Mutating an antibody Fv against cellulose synthase operon protein C

The binder covered a mostly helical surface of cellulose synthase operon protein C from Gammaproteobacteria, where exposed aromatic and aliphatic side chains lay among charged and polar ones. All structures and effects on binding described here came from computer prediction, with nothing measured.

Target sequence: MSARQDDSEAVGALGQAYSQRGDRARAVAQFEKALAMAPHSSSRDKWESLLKVNRYWLLIQQGDAALKANNLAQAERFYQQARAVDNTDSYAVLGLGGCGDGAQR

Starting Fv: VH: EVQLVESGGGLVQPGGSLRLSCATSGFTFSDYGLSWVRQPPGKALEWLGFIRSTAFGGTTEYSASVKGRFSISRDNSQSILYLQMNTLRAEDSATYYCARINREQPAFDYWGQGTSVTVSS VL: DIVMTQSPSSLAVSAGEKVTMSCKSSQSFSKSSLLYMNLAWYQQKPGQSPKLLIYWALLQYSGVPDRFTGSGSGTDFTLTINGVQAEDLAVYYCKQHGSGITFGGGTKLELK

Structure prediction before any mutation:
Amino acid sequence: MSARQDDSEAVGALGQAYSQRGDRARAVAQFEKALAMAPHSSSRDKWESLLKVNRYWLLIQQGDAALKANNLAQAERFYQQARAVDNTDSYAVLGLGGCGDGAQR
Amino acid sequence: EVQLVESGGGLVQPGGSLRLSCATSGFTFSDYGLSWVRQPPGKALEWLGFIRSTAFGGTTEYSASVKGRFSISRDNSQSILYLQMNTLRAEDSATYYCARINREQPAFDYWGQGTSVTVSS
Amino acid sequence: DIVMTQSPSSLAVSAGEKVTMSCKSSQSFSKSSLLYMNLAWYQQKPGQSPKLLIYWALLQYSGVPDRFTGSGSGTDFTLTINGVQAEDLAVYYCKQHGSGITFGGGTKLELK
């Protein structure tokens, strides 16, 4: 029995629920799985966009955790990886600036 | 649980000054950026400016329409946000709202009920 | 400065109908498809302050009914209400925060 469109939509919906709860790692895993199951789905553009946004915020969360743990070198590496995902200052206007690498204004 | 309450609105003459307050409760105030937004009667929302959380330096940004005339400050010990409005004009007449900035769901997630400002001779 | 244009300015519909309203930016406010990070939708019922509906252009905020959905790409964004109810009578605003912060002019929804 092959993977079906309905199965991939359920996986994508779970990814969306993890996004809404702030669980970036699980959201990324679900969107990767949905795209692998149904790469030509009518939902593909939505899943790709949410995957990219959740990857960005996962890296920001990891940088923030490293900062809280006083590991500045590790925090900088995570923020630089986030900048590689999106090199615009797309969230700094809302009070997110000042983290010192990819989260510029 | 989260509450924002604006006060200090009223009638003021053109060229005058007014300070609005936004008293907050139900969250750790210093962890959040906050924004001022106004709405003239019957018109659209207009963003005025925001102030960042302490972790992001407490710095401010302003819209072009109020930059130089308005200033935003915060008192983290009392959990109060302020808007100082100087050189008021008739077009500044509006309901003024404060709003909390959600960082991870980037938007204004909680709003006060607003305070009315009327600039008239 | 980025102008957010909402259309229509107002509309009247019957309960249970599907409603679609538009929000268009005058230019892109992102160099990448992360545009979705930078758009939110708000509902303002008569006499009330705004309430957050949609963030990242796509996701319902906590407590927002499933009938509200966001979509869009590039410079074109849409809010859809699947099965309008009486409590949905409001003005709806989009807001961008990718390059400064700008609200759209609003779309007023009325029930026939």

Numbering runs sequentially along each chain. Binder residues are marked VH or VL, and unmarked residues belong to the target. Each design was made from the best design so far and compared with it.

1. VH Pro106 to Arg was paired with VL Leu59 to Lys. The proline in CDR-H3 had grazed Leu94, while the leucine in CDR-L2 had rested against Gln16, Gln20 and Leu50. The modelled interface deteriorated sharply, leaving no reliable pose. Burying a charge where leucine had packed may have been costly, but either mutation could have been responsible.

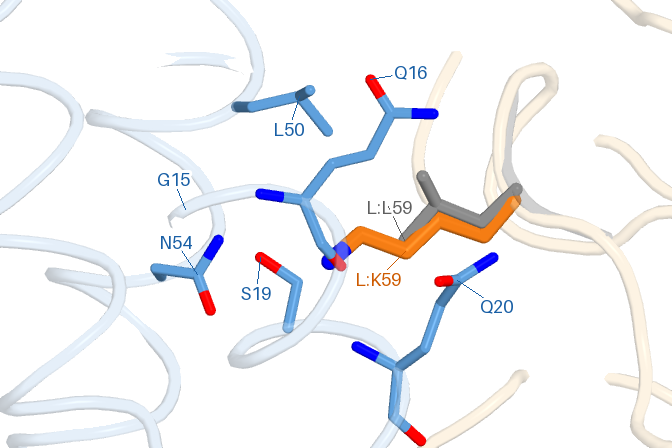
VL Leu59 to Lys, overlaid on the earlier pose near Gln16, Gln20 and Leu50, with the old side chain gray, the new one orange and target residues blue. In every panel, a dashed line is a polar contact in that particular model; the text goes by what most predictions agree on, which may be fewer bonds.

2. VL Leu58 to Phe enlarged a CDR-L2 residue that had touched Leu50. This was predicted to be beneficial and was kept. The ring reached Lys46 as well as Leu50, and the backbone hydrogen-bonded to Gln16, although VL Gln60 lost a bond to Gln20. Broader nonpolar coverage probably explained the gain.

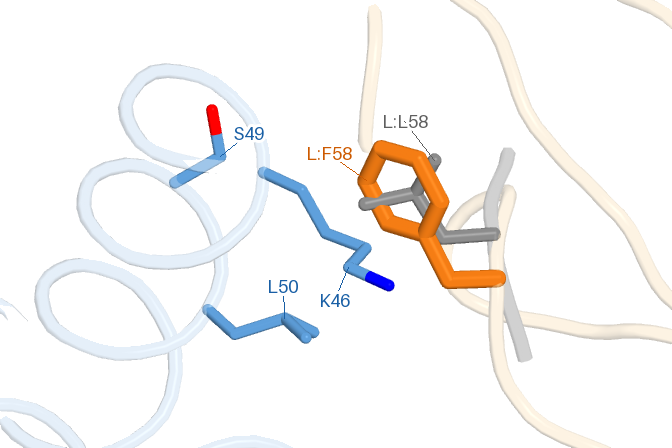
VL Leu58 to Phe beside Lys46, Ser49 and Leu50.

3. VH Ser53 to Gly came with VH Arg103 to Val. The serine had no lasting contact; the arginine had lain against Trp57 and formed a salt bridge with Asp64. The design came out behind in the prediction. The pose moved and valine only brushed Trp57 and Gly95, suggesting that length and charge were missed, though glycine might also have loosened CDR-H2.

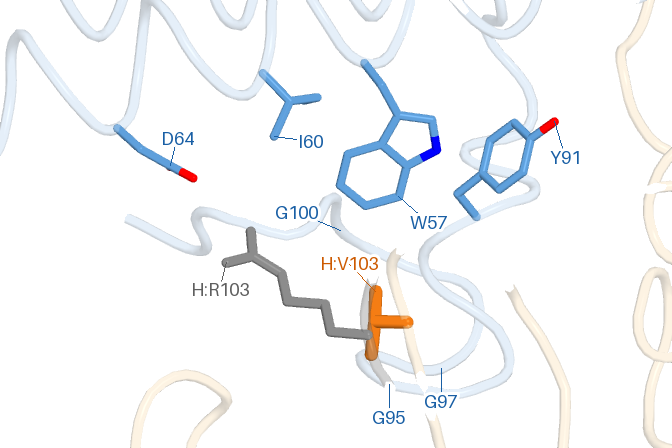
VH Arg103 to Val near Trp57, Asp64 and Gly95.

4. VH Glu104 to Met and VL Tyr36 to Phe removed two polar groups. The glutamate had paired with Arg24 and hydrogen-bonded to Gln61, and the tyrosine had bonded to Ser49. Affinity was expected to fall steeply. Methionine bonded to Arg24 only through its backbone, and phenylalanine merely leaned on Ser49. Packing apparently could not replace the lost polar interactions.

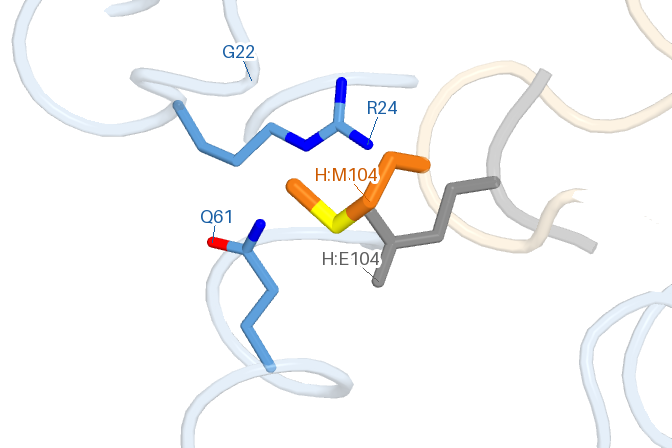
VH Glu104 to Met beside Arg24 and Gln61.

5. VL Ser33 to Glu altered a CDR-L1 residue in light contact with Lys52, Asp86 and Thr88. The mutation was predicted to be deleterious. Glutamate gained a salt bridge to Lys52, but the pose shifted, and backbone bonds from VL Ser32 to Lys52 and VL Phe58 to Gln16 disappeared. One new ion pair seemingly did not repay those losses.

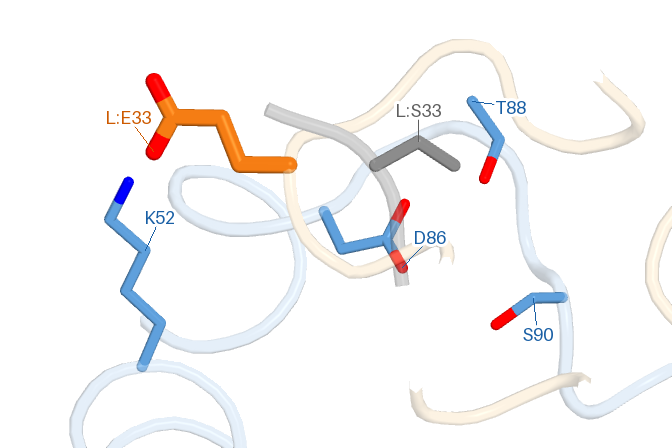
VL Ser33 to Glu among Lys52, Asp86 and Thr88.

6. VH Pro106 to Tyr accompanied VL Leu35 to Arg. The proline had skimmed Tyr91 and Leu94, and the leucine had touched Ser90. The modelled interface improved, and both mutations were carried forward. In a shifted pose, tyrosine packed against and hydrogen-bonded to both Trp57 and Asp89, while arginine found no stable partner. Tyrosine's ring and hydroxyl offered the likelier explanation, though neither mutation was tested alone.

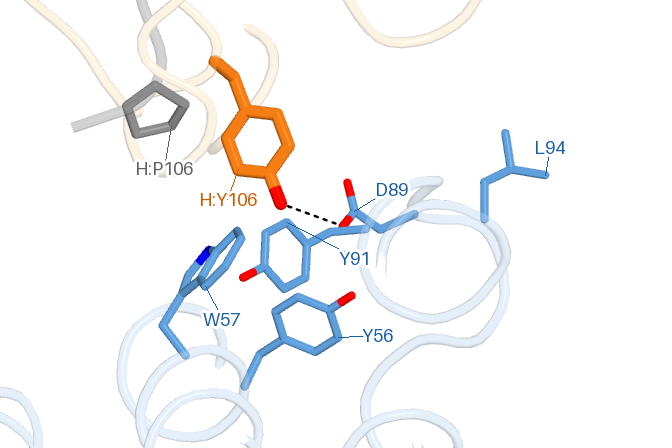
VH Pro106 to Tyr near Trp57, Asp89 and Tyr91.

7. VH Arg52 to Trp replaced a CDR-H2 residue that had scarcely reached Leu94. The change was predicted to be neutral and was not kept. Tryptophan settled against Tyr91, but losses elsewhere, including the backbone bond from VL Ser33 to Asp86, may have cancelled the benefit.

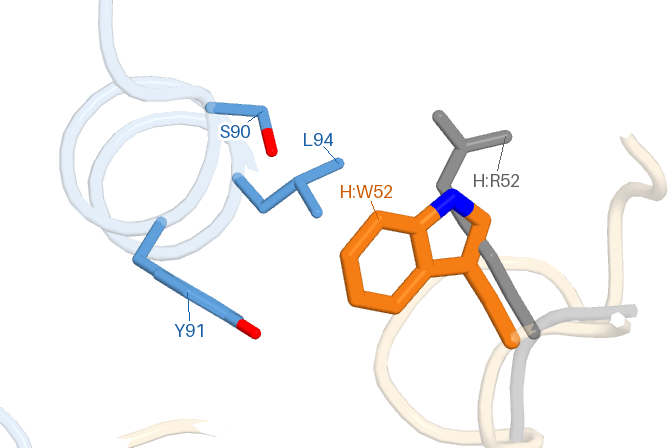
VH Arg52 to Trp beside Tyr91 and Leu94.

8. VH Phe56 to Ile exchanged the ring lying on Tyr91 and Gly95 for a branched chain. Predicted affinity was essentially unchanged, so phenylalanine stayed. Isoleucine covered Tyr91 and Leu94, suggesting that this hydrophobic patch did not require an aromatic partner.

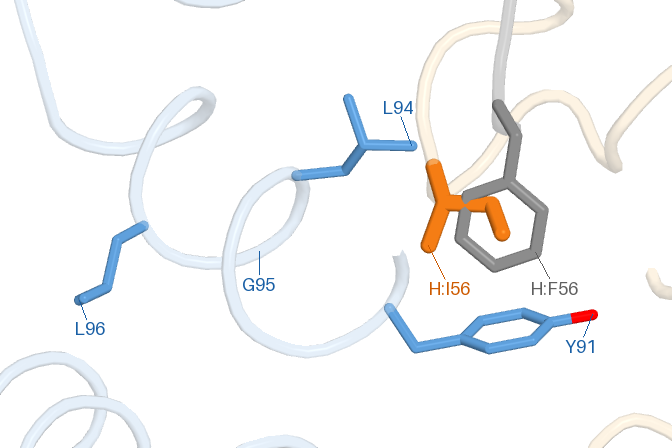
VH Phe56 to Ile near Tyr91, Leu94 and Gly95.

9. VL Tyr36 to Leu was combined with VL Tyr55 to Val. The first tyrosine had rested on Ser49; the second, in the framework, had grazed Ser19 and Gln20. The design came out far behind, with no dependable pose predicted. Such modest contacts did not explain the drop, although the rings may have supported the neighbouring loops.

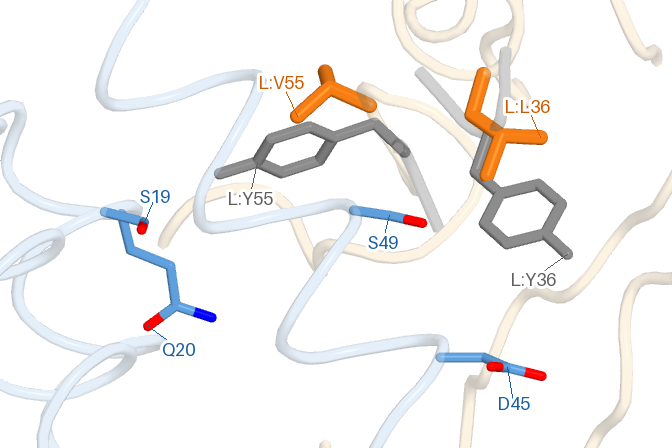
VL Tyr36 to Leu and VL Tyr55 to Val, with Ser19, Gln20, Asp45 and Ser49.

10. VH Phe56 to Trp was joined by VH Glu104 to Tyr. The phenylalanine had covered Tyr91 and Gly95, while the glutamate had paired with Arg24 and touched Trp57. The pair was predicted to be strongly deleterious, and the binder could not be placed with confidence. Losing the charge opposite Arg24 was a plausible cause, as was crowding by the larger rings.

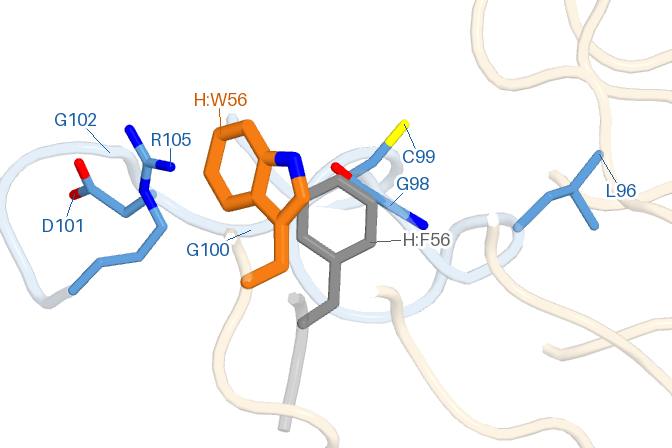
VH Phe56 to Trp near Leu96, Gly98 and Cys99.

11. VH Glu104 to Trp and VH Tyr106 to Ser changed the CDR-H3 residues that had held Arg24, Trp57 and Asp89. The modelled interface deteriorated greatly. The pose moved, tryptophan lay against Arg24 and Trp57 without a salt bridge, and serine made no lasting contact. Two polar anchors had gone at once, which probably accounted for the loss.

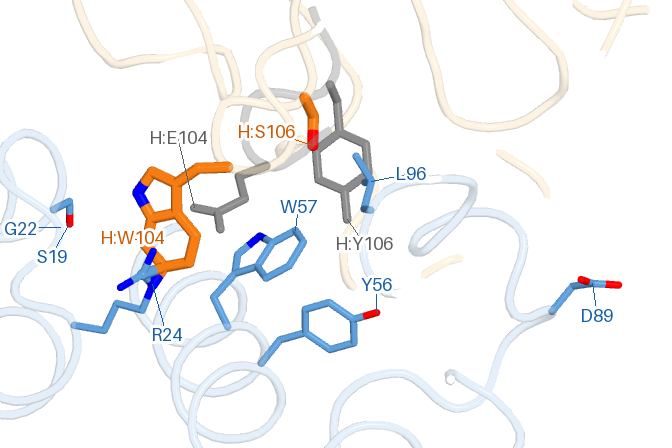
VH Glu104 to Trp and VH Tyr106 to Ser, with Arg24, Trp57 and Asp89.

12. VL Leu59 to Tyr changed only the residue nestled among Gln16, Gln20 and Leu50. It was expected to reduce affinity severely, and no trustworthy pose emerged. Together with the lysine in design 1, this suggested a site suited to a compact, nonpolar side chain.

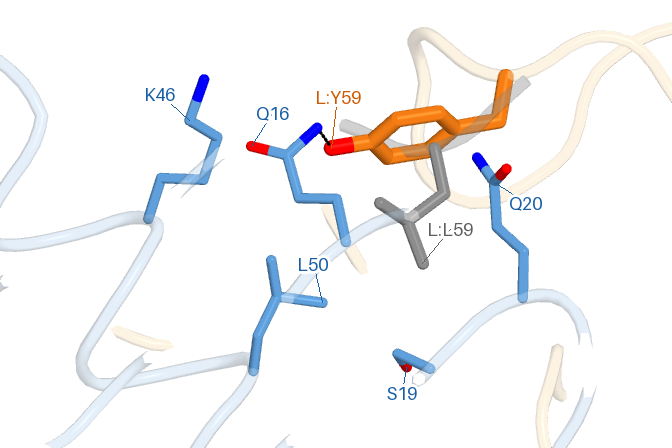
VL Leu59 to Tyr among Gln16, Gln20 and Leu50.

13. VL Ser32 to Asn came with VL Tyr36 to Phe. The serine had hydrogen-bonded to Asp86, and the tyrosine had packed against Ser49. The prediction was about level, and neither was retained. In a shifted pose, asparagine's backbone bonded to Lys52, phenylalanine stayed on Ser49, and VL Lys31 paired with Asp45, perhaps offsetting lost bonds to Val85 and Asp86. This tolerance of phenylalanine hinted that design 4 had suffered mainly from losing VH Glu104.

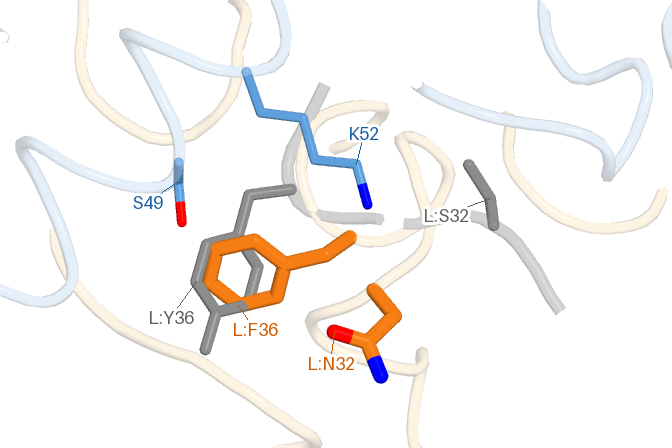
VL Ser32 to Asn and VL Tyr36 to Phe near Ser49 and Lys52, with the old binder overlaid on the new pose.

14. VL Ser32 to Arg and VL Ser33 to Trp enlarged two serines that between them had hydrogen-bonded to Asp86 and the Val85 backbone. The design fell behind in the prediction. Tryptophan kept the Val85 bond and met Lys52, but arginine found no partner, and VL Leu34 left Tyr56 as the pose moved. The added bulk probably displaced CDR-L1.

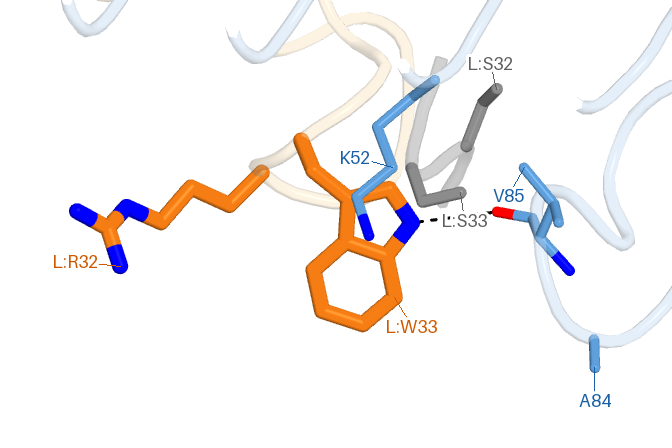
VL Ser32 to Arg and VL Ser33 to Trp near Lys52 and Val85, with the old binder overlaid on the new pose.

15. VL Leu34 to Asp was paired with VL Tyr55 to Val. The leucine had sat among Lys52, Val53, Tyr56 and Asp86, and the tyrosine had brushed Ser19 and Gln20. Predicted affinity dropped sharply, without a credible pose. A carboxylate likely suited neither the nonpolar contacts nor nearby Asp86, but the valine, shared with design 9, was also suspect.

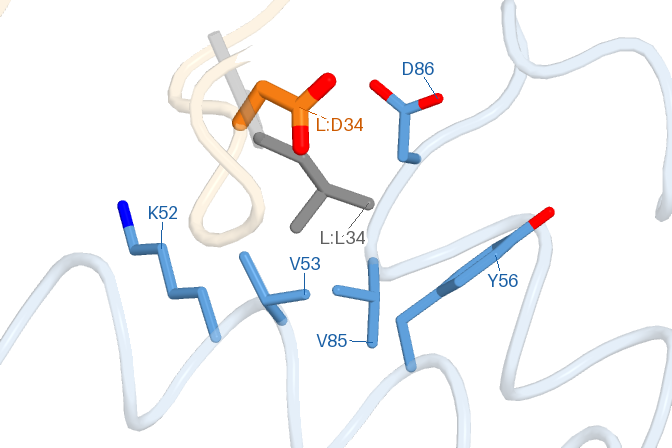
VL Leu34 to Asp, overlaid on the earlier pose near Val53, Tyr56 and Asp86.

16. VH Arg103 to Leu accompanied VL Leu59 to Ile. The arginine had touched Tyr91, and the original leucine Gln16, Gln20 and Leu50. The modelled interface deteriorated. Both replacements kept those contacts, and isoleucine added Ser19, while VL Ser33 lost its backbone bond to Asp86. The contacts gave little explanation beyond that.

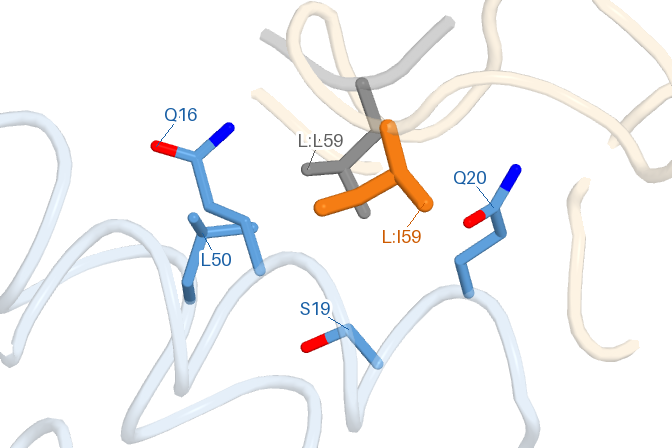
VL Leu59 to Ile among Gln16, Ser19, Gln20 and Leu50.

17. VH Ala55 to Lys and VH Phe56 to Leu changed adjacent CDR-H2 residues. The alanine had no steady partner, and the phenylalanine had covered Tyr91 and Gly95. The pair was expected to enhance affinity and was kept. Lysine formed a salt bridge with Asp64, both new residues packed against Tyr91, leucine reached Leu94, and VH Arg103 paired with Asp89. Since the similar isoleucine had been neutral, lysine plausibly contributed more, though it was not tested alone.

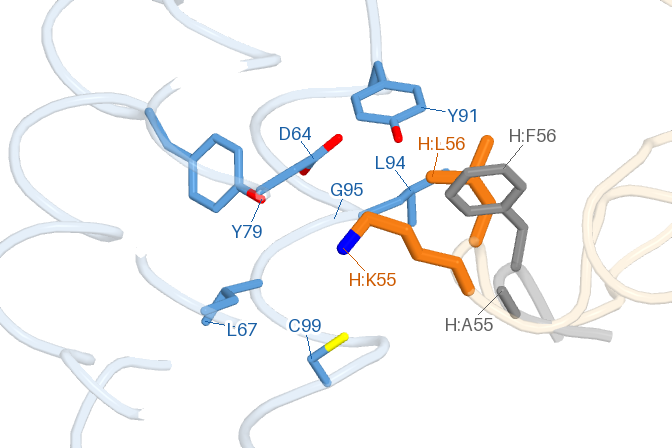
VH Ala55 to Lys and VH Phe56 to Leu near Asp64, Tyr91 and Leu94.

18. VH Arg103 to Trp was combined with VL Trp56 to Tyr. The arginine had paired with Asp89 and lain against Trp57 and Tyr91; the tryptophan had spanned Arg24, Leu50, Val53 and Asn54. The combination was predicted to be deleterious. The new tryptophan only grazed Trp57, and tyrosine retained just Leu50 and Val53, so lost charge pairing and reduced coverage may both have mattered.

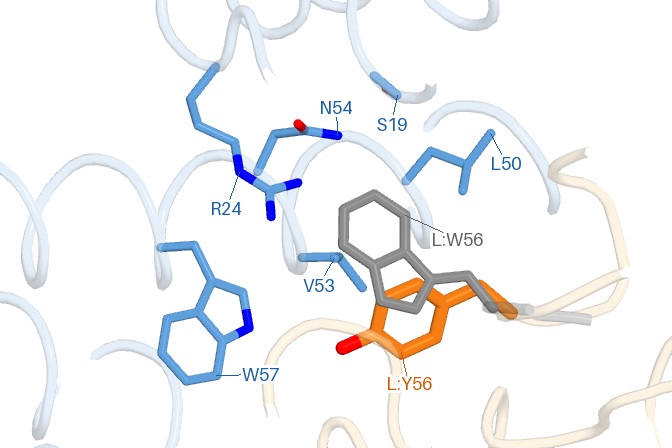
VL Trp56 to Tyr near Arg24, Leu50, Val53 and Asn54.

Design 17 was the best overall, with a confidently modelled interface that came out far ahead of the start. It carried VH Lys55, Leu56 and Tyr106, and VL Arg35 and Phe58. In this model VL Arg35 formed a salt bridge with Asp45.

Final Fv: VH: EVQLVESGGGLVQPGGSLRLSCATSGFTFSDYGLSWVRQPPGKALEWLGFIRSTKLGGTTEYSASVKGRFSISRDNSQSILYLQMNTLRAEDSATYYCARINREQYAFDYWGQGTSVTVSS VL: DIVMTQSPSSLAVSAGEKVTMSCKSSQSFSKSSLRYMNLAWYQQKPGQSPKLLIYWAFLQYSGVPDRFTGSGSGTDFTLTINGVQAEDLAVYYCKQHGSGITFGGGTKLELK

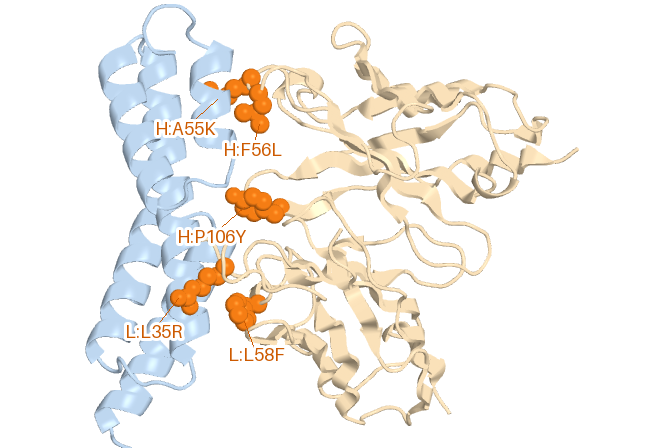
The final complex, with the target pale blue, the binder pale orange and side chains differing from the start as orange spheres.

The predictions favored complementary charges around a well-packed surface: VH Glu104 opposite Arg24, VH Lys55 opposite Asp64 and VH Arg103 opposite Asp89, with the ring and hydroxyl of VH Tyr106 engaging Trp57 and Asp89. A medium-sized hydrophobic residue at VH 56 sufficed for Tyr91 and Leu94. Across Leu50 and Val53, the preferred partners were aromatic VL Trp56 and Phe58 and compact, nonpolar VL Leu34 and Leu59, while small VL Ser33 suited the turn at Val85 and Asp86.

They disfavored tyrosine at VL 59 and larger side chains at VL 33. Designs that removed the charge at VH 103 or 104, put a charge at VL 34 or 59, or shortened VL Tyr55 also fell behind, although those mutations always came in pairs and their individual costs remained uncertain.